# A nanobody against a DUF2642 protein from Paenibacillus

The surface this nanobody covers is a short helix and the neighbouring strands and loops of a DUF2642 domain-containing protein from Paenibacillus. It offers hydrophobic side chains, acidic groups and exposed backbone.

Target sequence: MYYEAGRPTMPMSSATAVPPGKYMYTPELPHLMQALRPTYWVVTEPVFMDHLLMHVDQKIRLETAAGPLAGTLAGVAVDHVQIDVNGVPHHVRLSQIVYFTKA

Starting nanobody: QVQLQESGGGLVQAGGSLRLSCAASGSTSNIRRMGWYRQAPGKLRELVAAILSSGSTKYADSVKGRFTISRDNAKNTVYLQMNSLKAEDTAVYYCNALQLEGLTILRYWGQGTQVTVSS

In silico complex, binder last:
């Protein structure tokens, strides 16, 4: 990938290297890409995060995709939490939490 | 940066009441939760009451029915109304705020205010 004049550009390949699949193309697409700036996108769950925030410094039980964890909720970020289980910090991605309850 | 200023602590007789106030100043946008912790001598600091930006509240079991947290969004101020005070409520009370700044939650603390309940 190469950058030109402060914008990222992607290498173009021959037609034989075009990725498989159906493509929707509009003649306006190059113009739209120029109007978009590189940006950072974070998927957030603000209502779920607020419920977690109610329990900061409290014991909770997380049901994660890898199984249950019980401990003290020590921190919250937009994409993960820190839960301290027997004095050991665990950093659990929000996307991997199914639900939580009081411990 | 958020600065928290507590007021309203003092000496009160058992069965009495006090009202604590905590004013937030500085860069106060996106404060998600405000609340009160307390710490008695020889004990760990514990959450007493919290209020979310949505208005939802939570209380420690030991204070339910006696304490009420409320807030004034226009003033960025939270209050803790403490009724039917007991000797066990004697502690330093700390205001706490949780602010979403960028991608993480920042914690802020007040200086603490002493509440002493005499029998």
């Amino acid at each position: 990938m190469y950058y030109e004049a402060g914008r990222p550009t992607m290498p173009m390949s021959s037609a034989t290297a075009v990725p498989p699949g159906k493509y929707m193309y509009t003649p306006e697409l190059p113009h739209l890409m120029q109007a978009l700036r590189p940006t950072y996108w974070v998927v957030t769950e603000p209502v779920f995060m607020d419920h977690l925030l109610m329990h900061v410094d409290q014991k909770i039980r997380l049901e994660t995709a890898a199984g249950p964890l019980a401990g003290t909720l020590a921190g919250v970020a937009v994409d993960h939490v820190q839960i301290d289980v027997n004095g050991v910090p665990h950093h659990v991605r929000l996307s991997q939490i199914v639900y939580f309850t009081k411990a | 940066q958020v600065q928290l200023q507590e007021s309203g602590g003092g000496l009160v007789q058992a069965g009495g009441s006090l009202r604590l106030s905590c004013a937030a100043s500085g860069s106060t946008s996106n404060i998600r939760r405000m609340g009160w912790y307390r710490q008695a001598p020889g004990k760990l600091r514990e959450l007493v009451a919290a209020i979310l930006s949505s208005g939802s509240t939570k209380y420690a079991d030991s204070v339910k029915g006696r304490f009420t947290i409320s807030r004034d969004n226009a003033k960025n101020t939270v209050y803790l109304q403490m009724n039917s005070l007991k000797a066990e409520d004697t502690a330093v009370y700390y205001c706490n705020a949780l602010q979403l700044e960028g991608l993480t939650i920042l914690r802020y603390w007040g200086q603490g205010t002493q509440v002493t309940v005499s029998s």

Every structure here is a prediction, and every statement about binding is drawn from those predictions rather than from measurement. Residues are numbered sequentially along each chain, without an antibody numbering scheme. Changed residues always belong to the binder, and the partners they touch to the target. Each trial is compared with the baseline, the best design so far, and its changes are kept only if it does better.

## CDR3 and the target's exposed backbone

Trial 1 puts glycine in place of Leu103 and lysine in place of Arg107. The leucine rests against the target's Tyr40, Val42 and Val78 and shares a backbone hydrogen bond with Val78. The arginine forms a salt bridge with Asp57 and a hydrogen bond to the backbone of Ala74.

The modelled interface improves, and this becomes the baseline. Gly103 gives up the packing but keeps the backbone bond, Lys107 keeps both of arginine's interactions, and the binder's Thr104 gains a hydrogen bond to the backbone of Val76. The binder's Lys58 also no longer sits near the target's like-charged Lys102. Glycine may let the loop settle more comfortably, though neither change is tested alone.

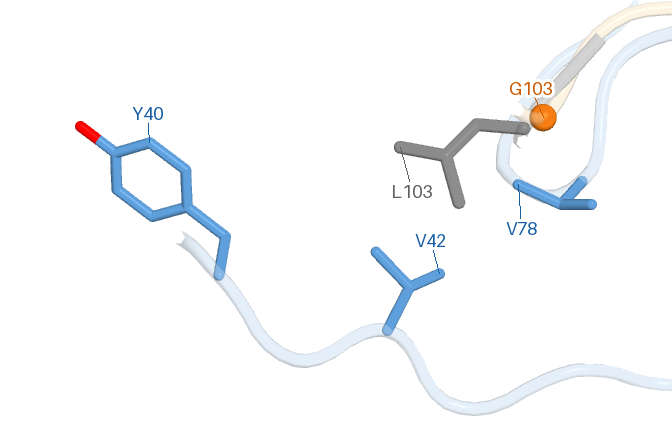
Glycine in place of Leu103 by the target's Tyr40, Val42 and Val78, with the old side chain gray, the new one orange and target residues blue. Dashes in these pictures mark polar contacts in a single prediction; only those that persist from model to model count as bonds in the text.

Trial 2 places methionine at Lys58 in CDR2, which lies against the target's Met54, and arginine at Thr104, which touches Ala77 besides bonding to Val76. The pair is predicted to weaken binding. Met58 still meets Met54 and Arg104 still meets Ala77, but the hydrogen bond is gone. A long, charged side chain may suit position 104 poorly, though the two effects cannot be separated.

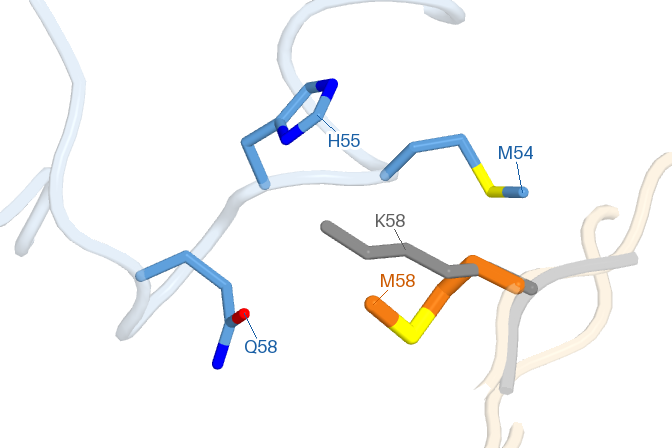
Methionine in place of Lys58, with the target's Met54, His55 and Gln58.

## The helix face and the loops around it

Trial 3 introduces two acids: glutamate in place of Leu52, which lies against the target's Asp50 and Met54, and aspartate in place of Lys58, also on Met54. The modelled interface deteriorates sharply, leaving no reliable binding arrangement. Glutamate would face the negative Asp50, and both acids would crowd a hydrophobic methionine, which plausibly explains the result.

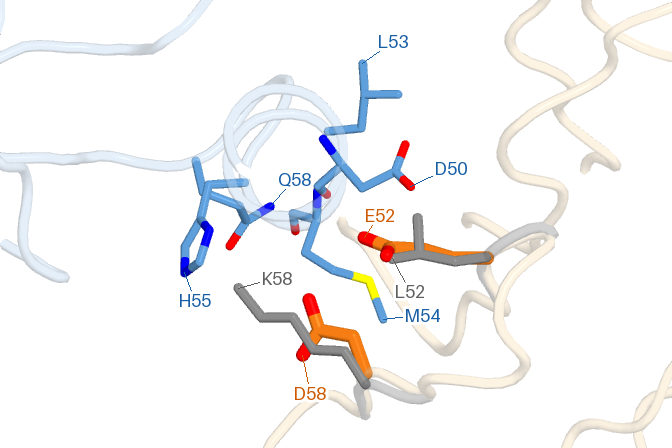
Glutamate at 52 and aspartate at 58, overlaid on the baseline pose near the target's Asp50, Met54 and Gln58.

In trial 4, tryptophan replaces the binder's Ala50, which only grazes Met54. Valines replace Gly103, the backbone partner of Val78, and Lys107, the partner of Asp57 and Ala74. Binding is predicted to weaken greatly, and the nanobody finds no convincing position. Valine cannot make the salt bridge, but the bulk added at 50 or 103 could matter as much.

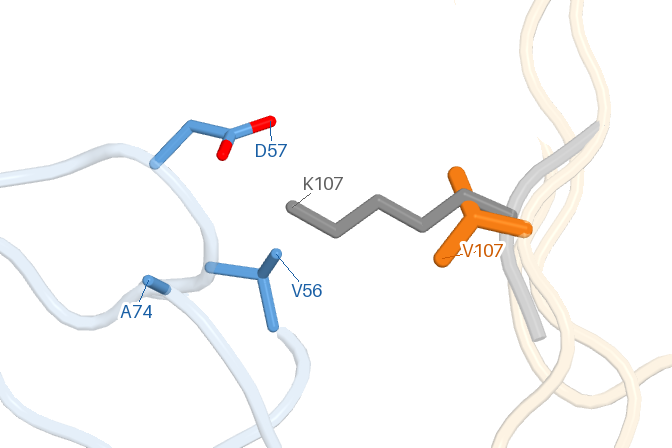
Valine in place of Lys107, overlaid on the baseline pose with the target's Val56, Asp57 and Ala74.

Trial 5 takes lysine in place of Arg33, a CDR1 residue that hydrogen-bonds to the backbone of the target's Leu53, and histidine in place of Gly103, beside Val78. The modelled interface deteriorates badly, and its geometry becomes uncertain. Lysine preserves charge but lacks arginine's reach and spread of hydrogen-bond donors, while histidine may restrict the loop.

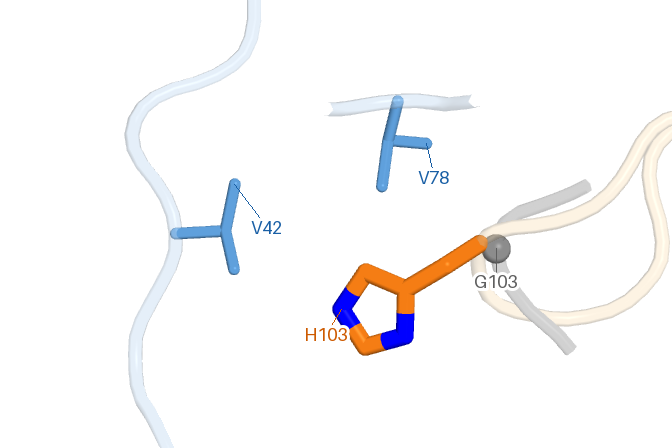
Histidine in place of Gly103, overlaid on the baseline pose near the target's Val42 and Val78.

Trial 6 uses valine in place of Leu52, against Asp50 and Met54, and isoleucine in place of Gly103, bonded to Val78. A large loss of binding is predicted, with no dependable model of the complex. Both newcomers branch next to the backbone and limit its conformations. Since the starting design accommodates leucine at 103, shape may matter more there than size alone.

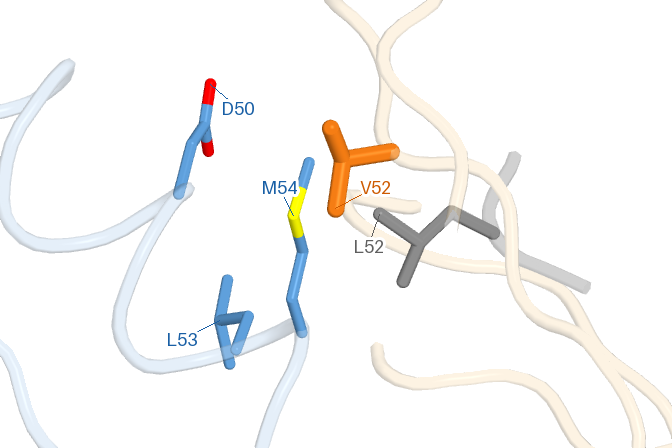
Valine in place of Leu52, with the target's Asp50, Leu53 and Met54.

## The patch around the target's Leu53 and Val76

Trial 7 puts asparagine in place of Thr104, which contacts Val76 and Ala77, and leucine in place of Ile105. The isoleucine nestles against Leu53 and Val76 and pairs its backbone with that of Val76.

The modelled interface deteriorates. Asn104 only brushes its neighbours, and Leu105 lies against Leu53 and Val56, so both hydrogen bonds to Val76 disappear. The binder's Arg33 gains one to the backbone of Val56, but this apparently does not make up for CDR3 losing its hold on Val76.

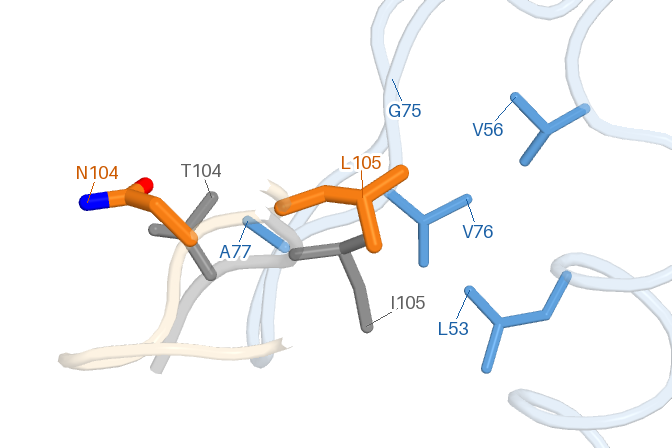
Asparagine at 104 and leucine at 105, with the target's Leu53, Val56, Val76 and Ala77.

Trial 8 brings phenylalanine in place of Arg33 and leucine in place of Thr104, whose respective hydrogen bonds go to the backbones of Leu53 and Val76. This is predicted to weaken binding severely, and no trustworthy arrangement emerges. Neither new side chain can donate a hydrogen bond, so target backbone groups may be left without partners.

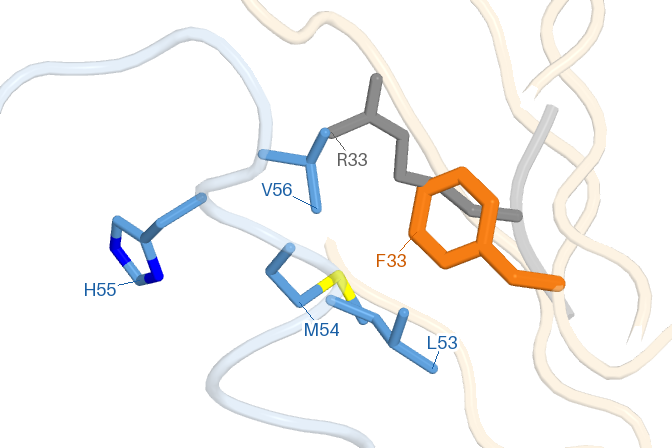
Phenylalanine in place of Arg33, with the target's Leu53, Met54, His55 and Val56.

## The margins of the helix

In trial 9, aspartate replaces the binder's Thr57, in faint contact with Met54, and alanine replaces Leu98, a CDR3 residue resting on the target's Val56. The modelled interface deteriorates greatly, and the nanobody cannot be placed with confidence. Alanine probably leaves a gap over Val56, although the added acid may contribute.

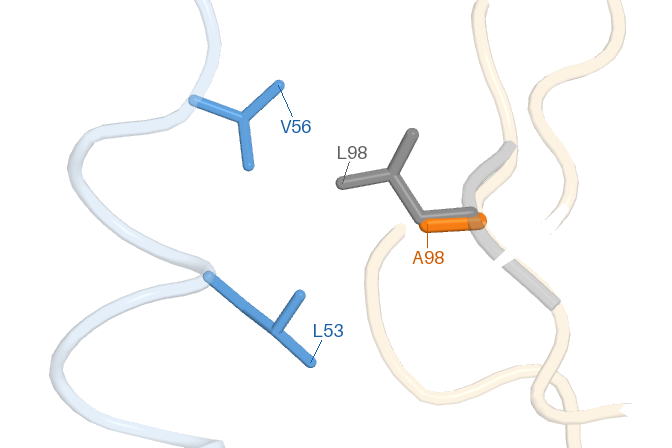
Alanine in place of Leu98, overlaid on the baseline pose with the target's Leu53 and Val56.

Trial 10 tries glycine in place of the binder's Ser56, which skims Met54, and isoleucine in place of Leu100, which lightly touches Met49 and Val78. Predicted binding weakens sharply, with no credible placement on the target. Such slight contacts do not explain so large an effect.

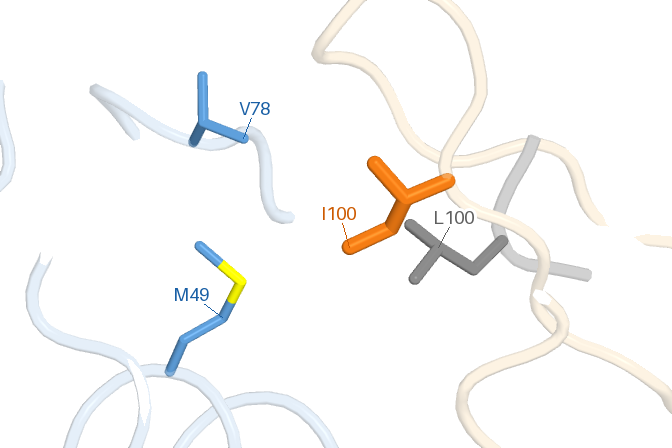
Isoleucine in place of Leu100, with the target's Met49 and Val78.

## Charged partners for the target's Asp50 and Asp57

Trial 11 puts leucine in place of Arg32, which forms a salt bridge with Asp50 and leans on Leu53. It adds valine in place of Arg33, bonded to the Leu53 backbone, and tyrosine in place of Gly103, bonded to Val78. The modelled interface deteriorates severely and has no well-defined geometry. CDR1 loses both of its polar links to the helix, a likely cost, though tyrosine may also disturb CDR3.

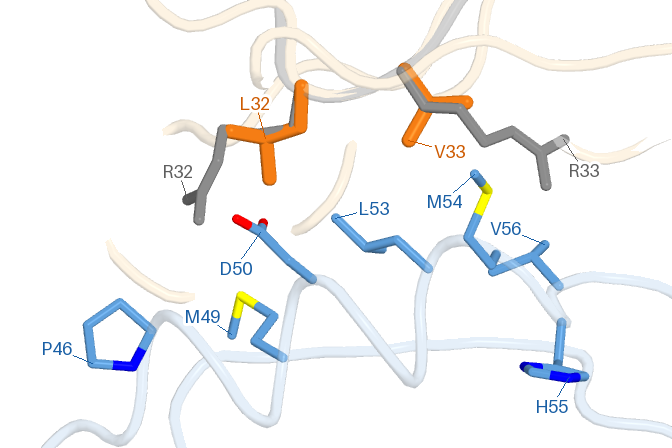
Leucine at 32 and valine at 33, overlaid on the baseline pose with the target's Asp50, Leu53 and Met54.

Trial 12 has asparagine in place of Ile105, on Leu53 and Val76, and phenylalanine in place of Lys107, at Asp57 and Ala74. Binding is predicted to be much weaker, and the complex cannot be modelled reliably. The chemistry looks mismatched twice: a polar amide faces a hydrophobic patch, and a nonpolar ring faces an acid.

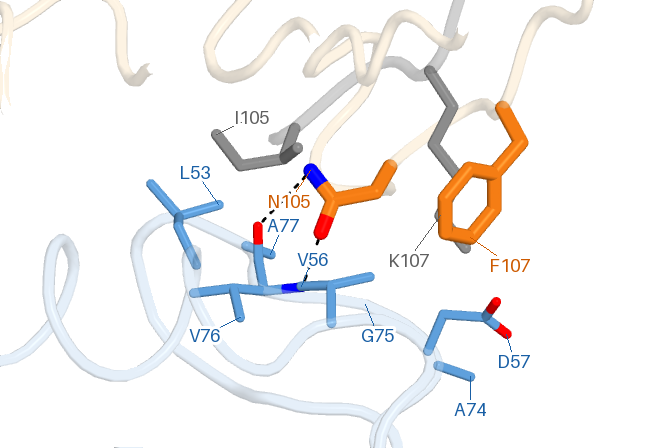
Asparagine at 105 and phenylalanine at 107, with the target's Leu53, Asp57, Ala74 and Val76.

## The hydrophobic side chains of the helix

Trial 13 combines arginine in place of Asn30, which has no consistent target contact, asparagine in place of Leu52, on Asp50 and Met54, and phenylalanine in place of Ile105, on Leu53 and Val76.

The modelled interface holds about level, so the baseline stays. Phe105 preserves isoleucine's contacts, including the backbone bond, while Asn52 keeps only Met54 and Arg30 finds no steady partner. The binder's Arg33 now also touches Met54, and Thr104 loses its hydrogen bond. Gains and losses may simply cancel.

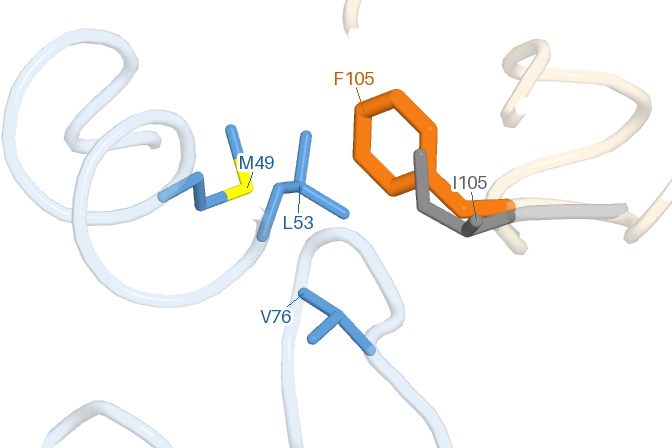
Phenylalanine in place of Ile105, with the target's Met49, Leu53 and Val76.

Trial 14 places lysine at Arg33, the partner of the Leu53 backbone, along with lysine at Ser56 and arginine at Lys58, both next to the target's Met54. The modelled interface deteriorates heavily, with no secure placement. As in trial 5, losing Arg33 is a suspect, and extra positive charge near the target's Lys102 could also be unwelcome.

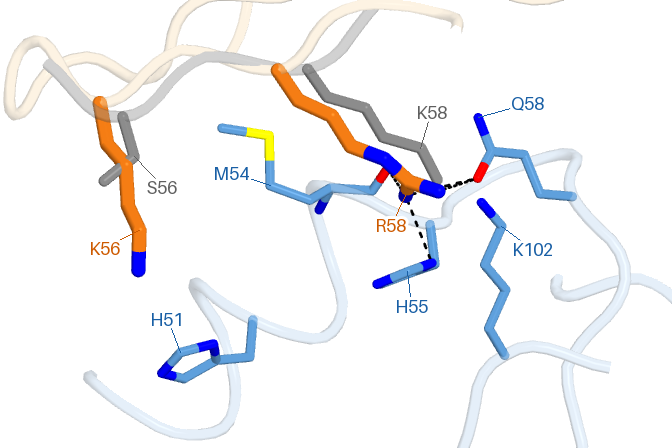
Lysine at 56 and arginine at 58, with the target's Met54, Gln58 and Lys102.

Trial 15 joins asparagine in place of Leu52, methionine in place of Lys58 and phenylalanine in place of Ile105. The first two old residues cover Met54, with Leu52 also on Asp50, and the third covers Leu53 and Val76.

The combination is predicted to weaken binding greatly. The nanobody shifts, Asn52 loses Asp50, Arg32 leaves Leu53, and the binder's Lys64 comes near the target's like-charged Lys102. Met58 and Phe105 retain the old contacts, and Arg33 gains Met54. These differences hardly account for the size of the decline.

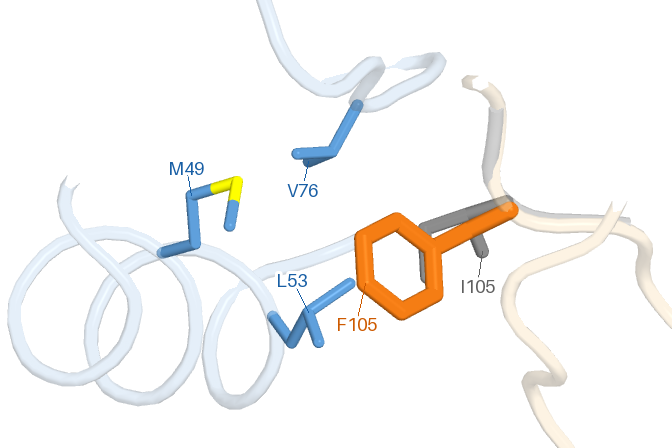
Phenylalanine in place of Ile105 in trial 15, with the target's Met49, Leu53 and Val76.

Trial 16 takes arginine in place of Asn30, which has no regular partner, methionine in place of Lys58, on Met54, and phenylalanine in place of Ile105, on Leu53 and Val76.

This set is predicted to strengthen binding and becomes the baseline. Met58 spans the target's Met54 and Gln58, and Phe105 reaches Met49 while keeping Leu53, Val76 and the backbone bond. Arg30 has no steady contact, and the Thr104 hydrogen bond is lost, so that bond appears dispensable. Broader packing is a plausible reason for the gain, but it depends on context: trial 15 also carries Met58 and Phe105, differing only at 30 and 52.

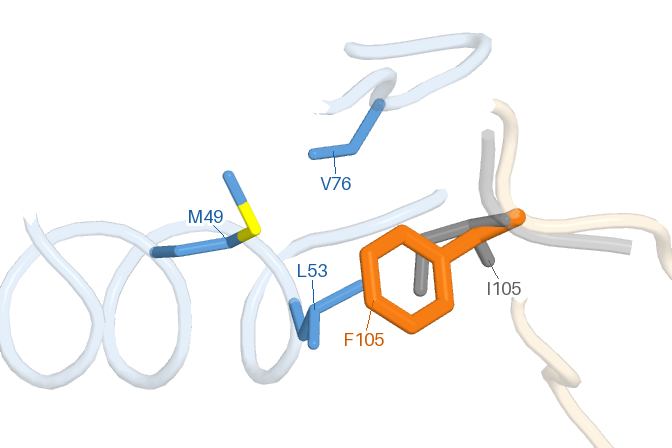
Phenylalanine in place of Ile105 in trial 16, with the target's Met49, Leu53 and Val76.

Trial 17 puts aspartate in place of Ser56, at the edge of Met54, and alanine in place of Phe105, on Met49, Leu53 and Val76. The modelled interface deteriorates markedly. Asp56 remains peripheral, and Ala105 keeps only the backbone bond, although the binder's Leu100 now settles against Met49. Uncovering the hydrophobic patch is the likelier cause, suggesting that backbone pairing alone is insufficient.

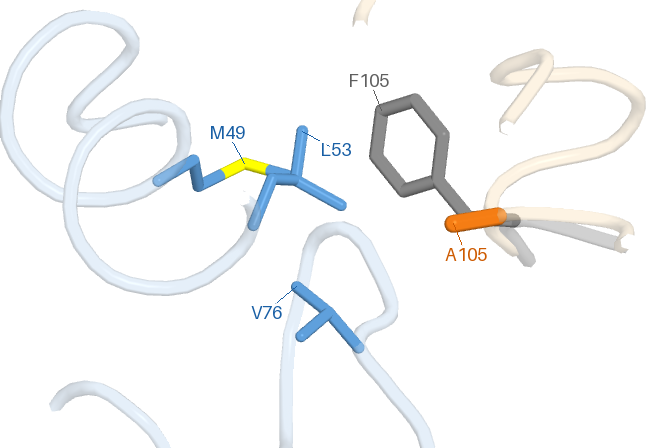
Alanine in place of Phe105, with the target's Met49, Leu53 and Val76.

Trial 18 changes three neighbours of the target's Asp50. Alanine replaces Arg32, its salt-bridge partner; asparagine replaces Leu52, which also covers Met54; and lysine replaces the binder's Ser54, which just grazes the acid.

Predicted binding is essentially unchanged, and the baseline stands. Lys54 takes over the salt bridge, Ala32 only brushes Leu53, and Asn52 keeps Met54. The binder's Arg33 gains Met54, while Leu100 loses Val78. Asp50 seems able to accept a positive partner from either CDR1 or CDR2.

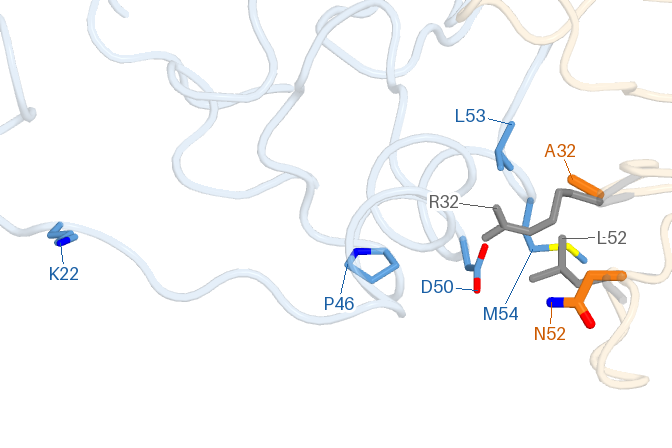
Alanine at 32 and asparagine at 52, with the target's Asp50, Leu53 and Met54.

## What this surface asks of a binder

The best design overall comes from trial 16 and carries Arg30, Met58, Gly103, Phe105 and Lys107. It is predicted to bind much more strongly than the starting nanobody, with moderate confidence in the modelled interface.

Final nanobody: QVQLQESGGGLVQAGGSLRLSCAASGSTSRIRRMGWYRQAPGKLRELVAAILSSGSTMYADSVKGRFTISRDNAKNTVYLQMNSLKAEDTAVYYCNALQLEGGTFLKYWGQGTQVTVSS

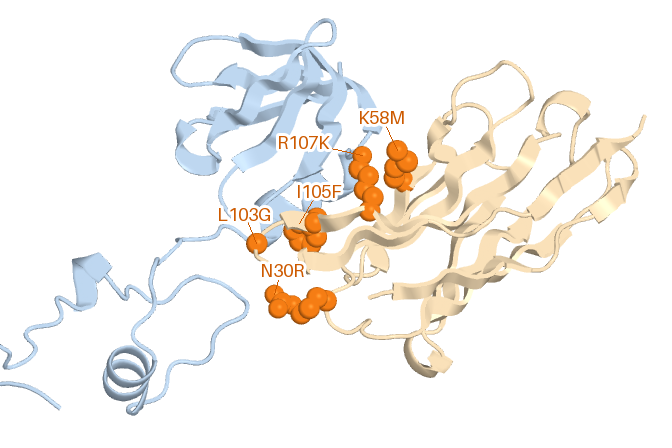
The final complex, with the target pale blue, the binder pale orange and side chains that differ from the start as orange spheres.

The predictions favor a large hydrophobic side chain at binder position 105, covering the target's Met49, Leu53 and Val76, with CDR3 backbone bonds to Val76 and Val78. They favor glycine at 103, leucine at 98 over Val56, and Leu52 with Met58 around Met54, though asparagine at 52 is sometimes tolerated.

They also favor a positive partner for each target acid: Arg32 or possibly Lys54 for Asp50, and lysine or arginine at 107 for Asp57, which the framework's Tyr37 also hydrogen-bonds. Arg33, bonded to the Leu53 backbone, is worth keeping, since every variant without it loses a reliable placement.

The predictions disfavor acids in CDR2 near Asp50 and Met54, small or polar residues at 105, nonpolar residues at 107, and branched or aromatic replacements for Gly103. Because every trial combines changes, these preferences are inferences about residues in context.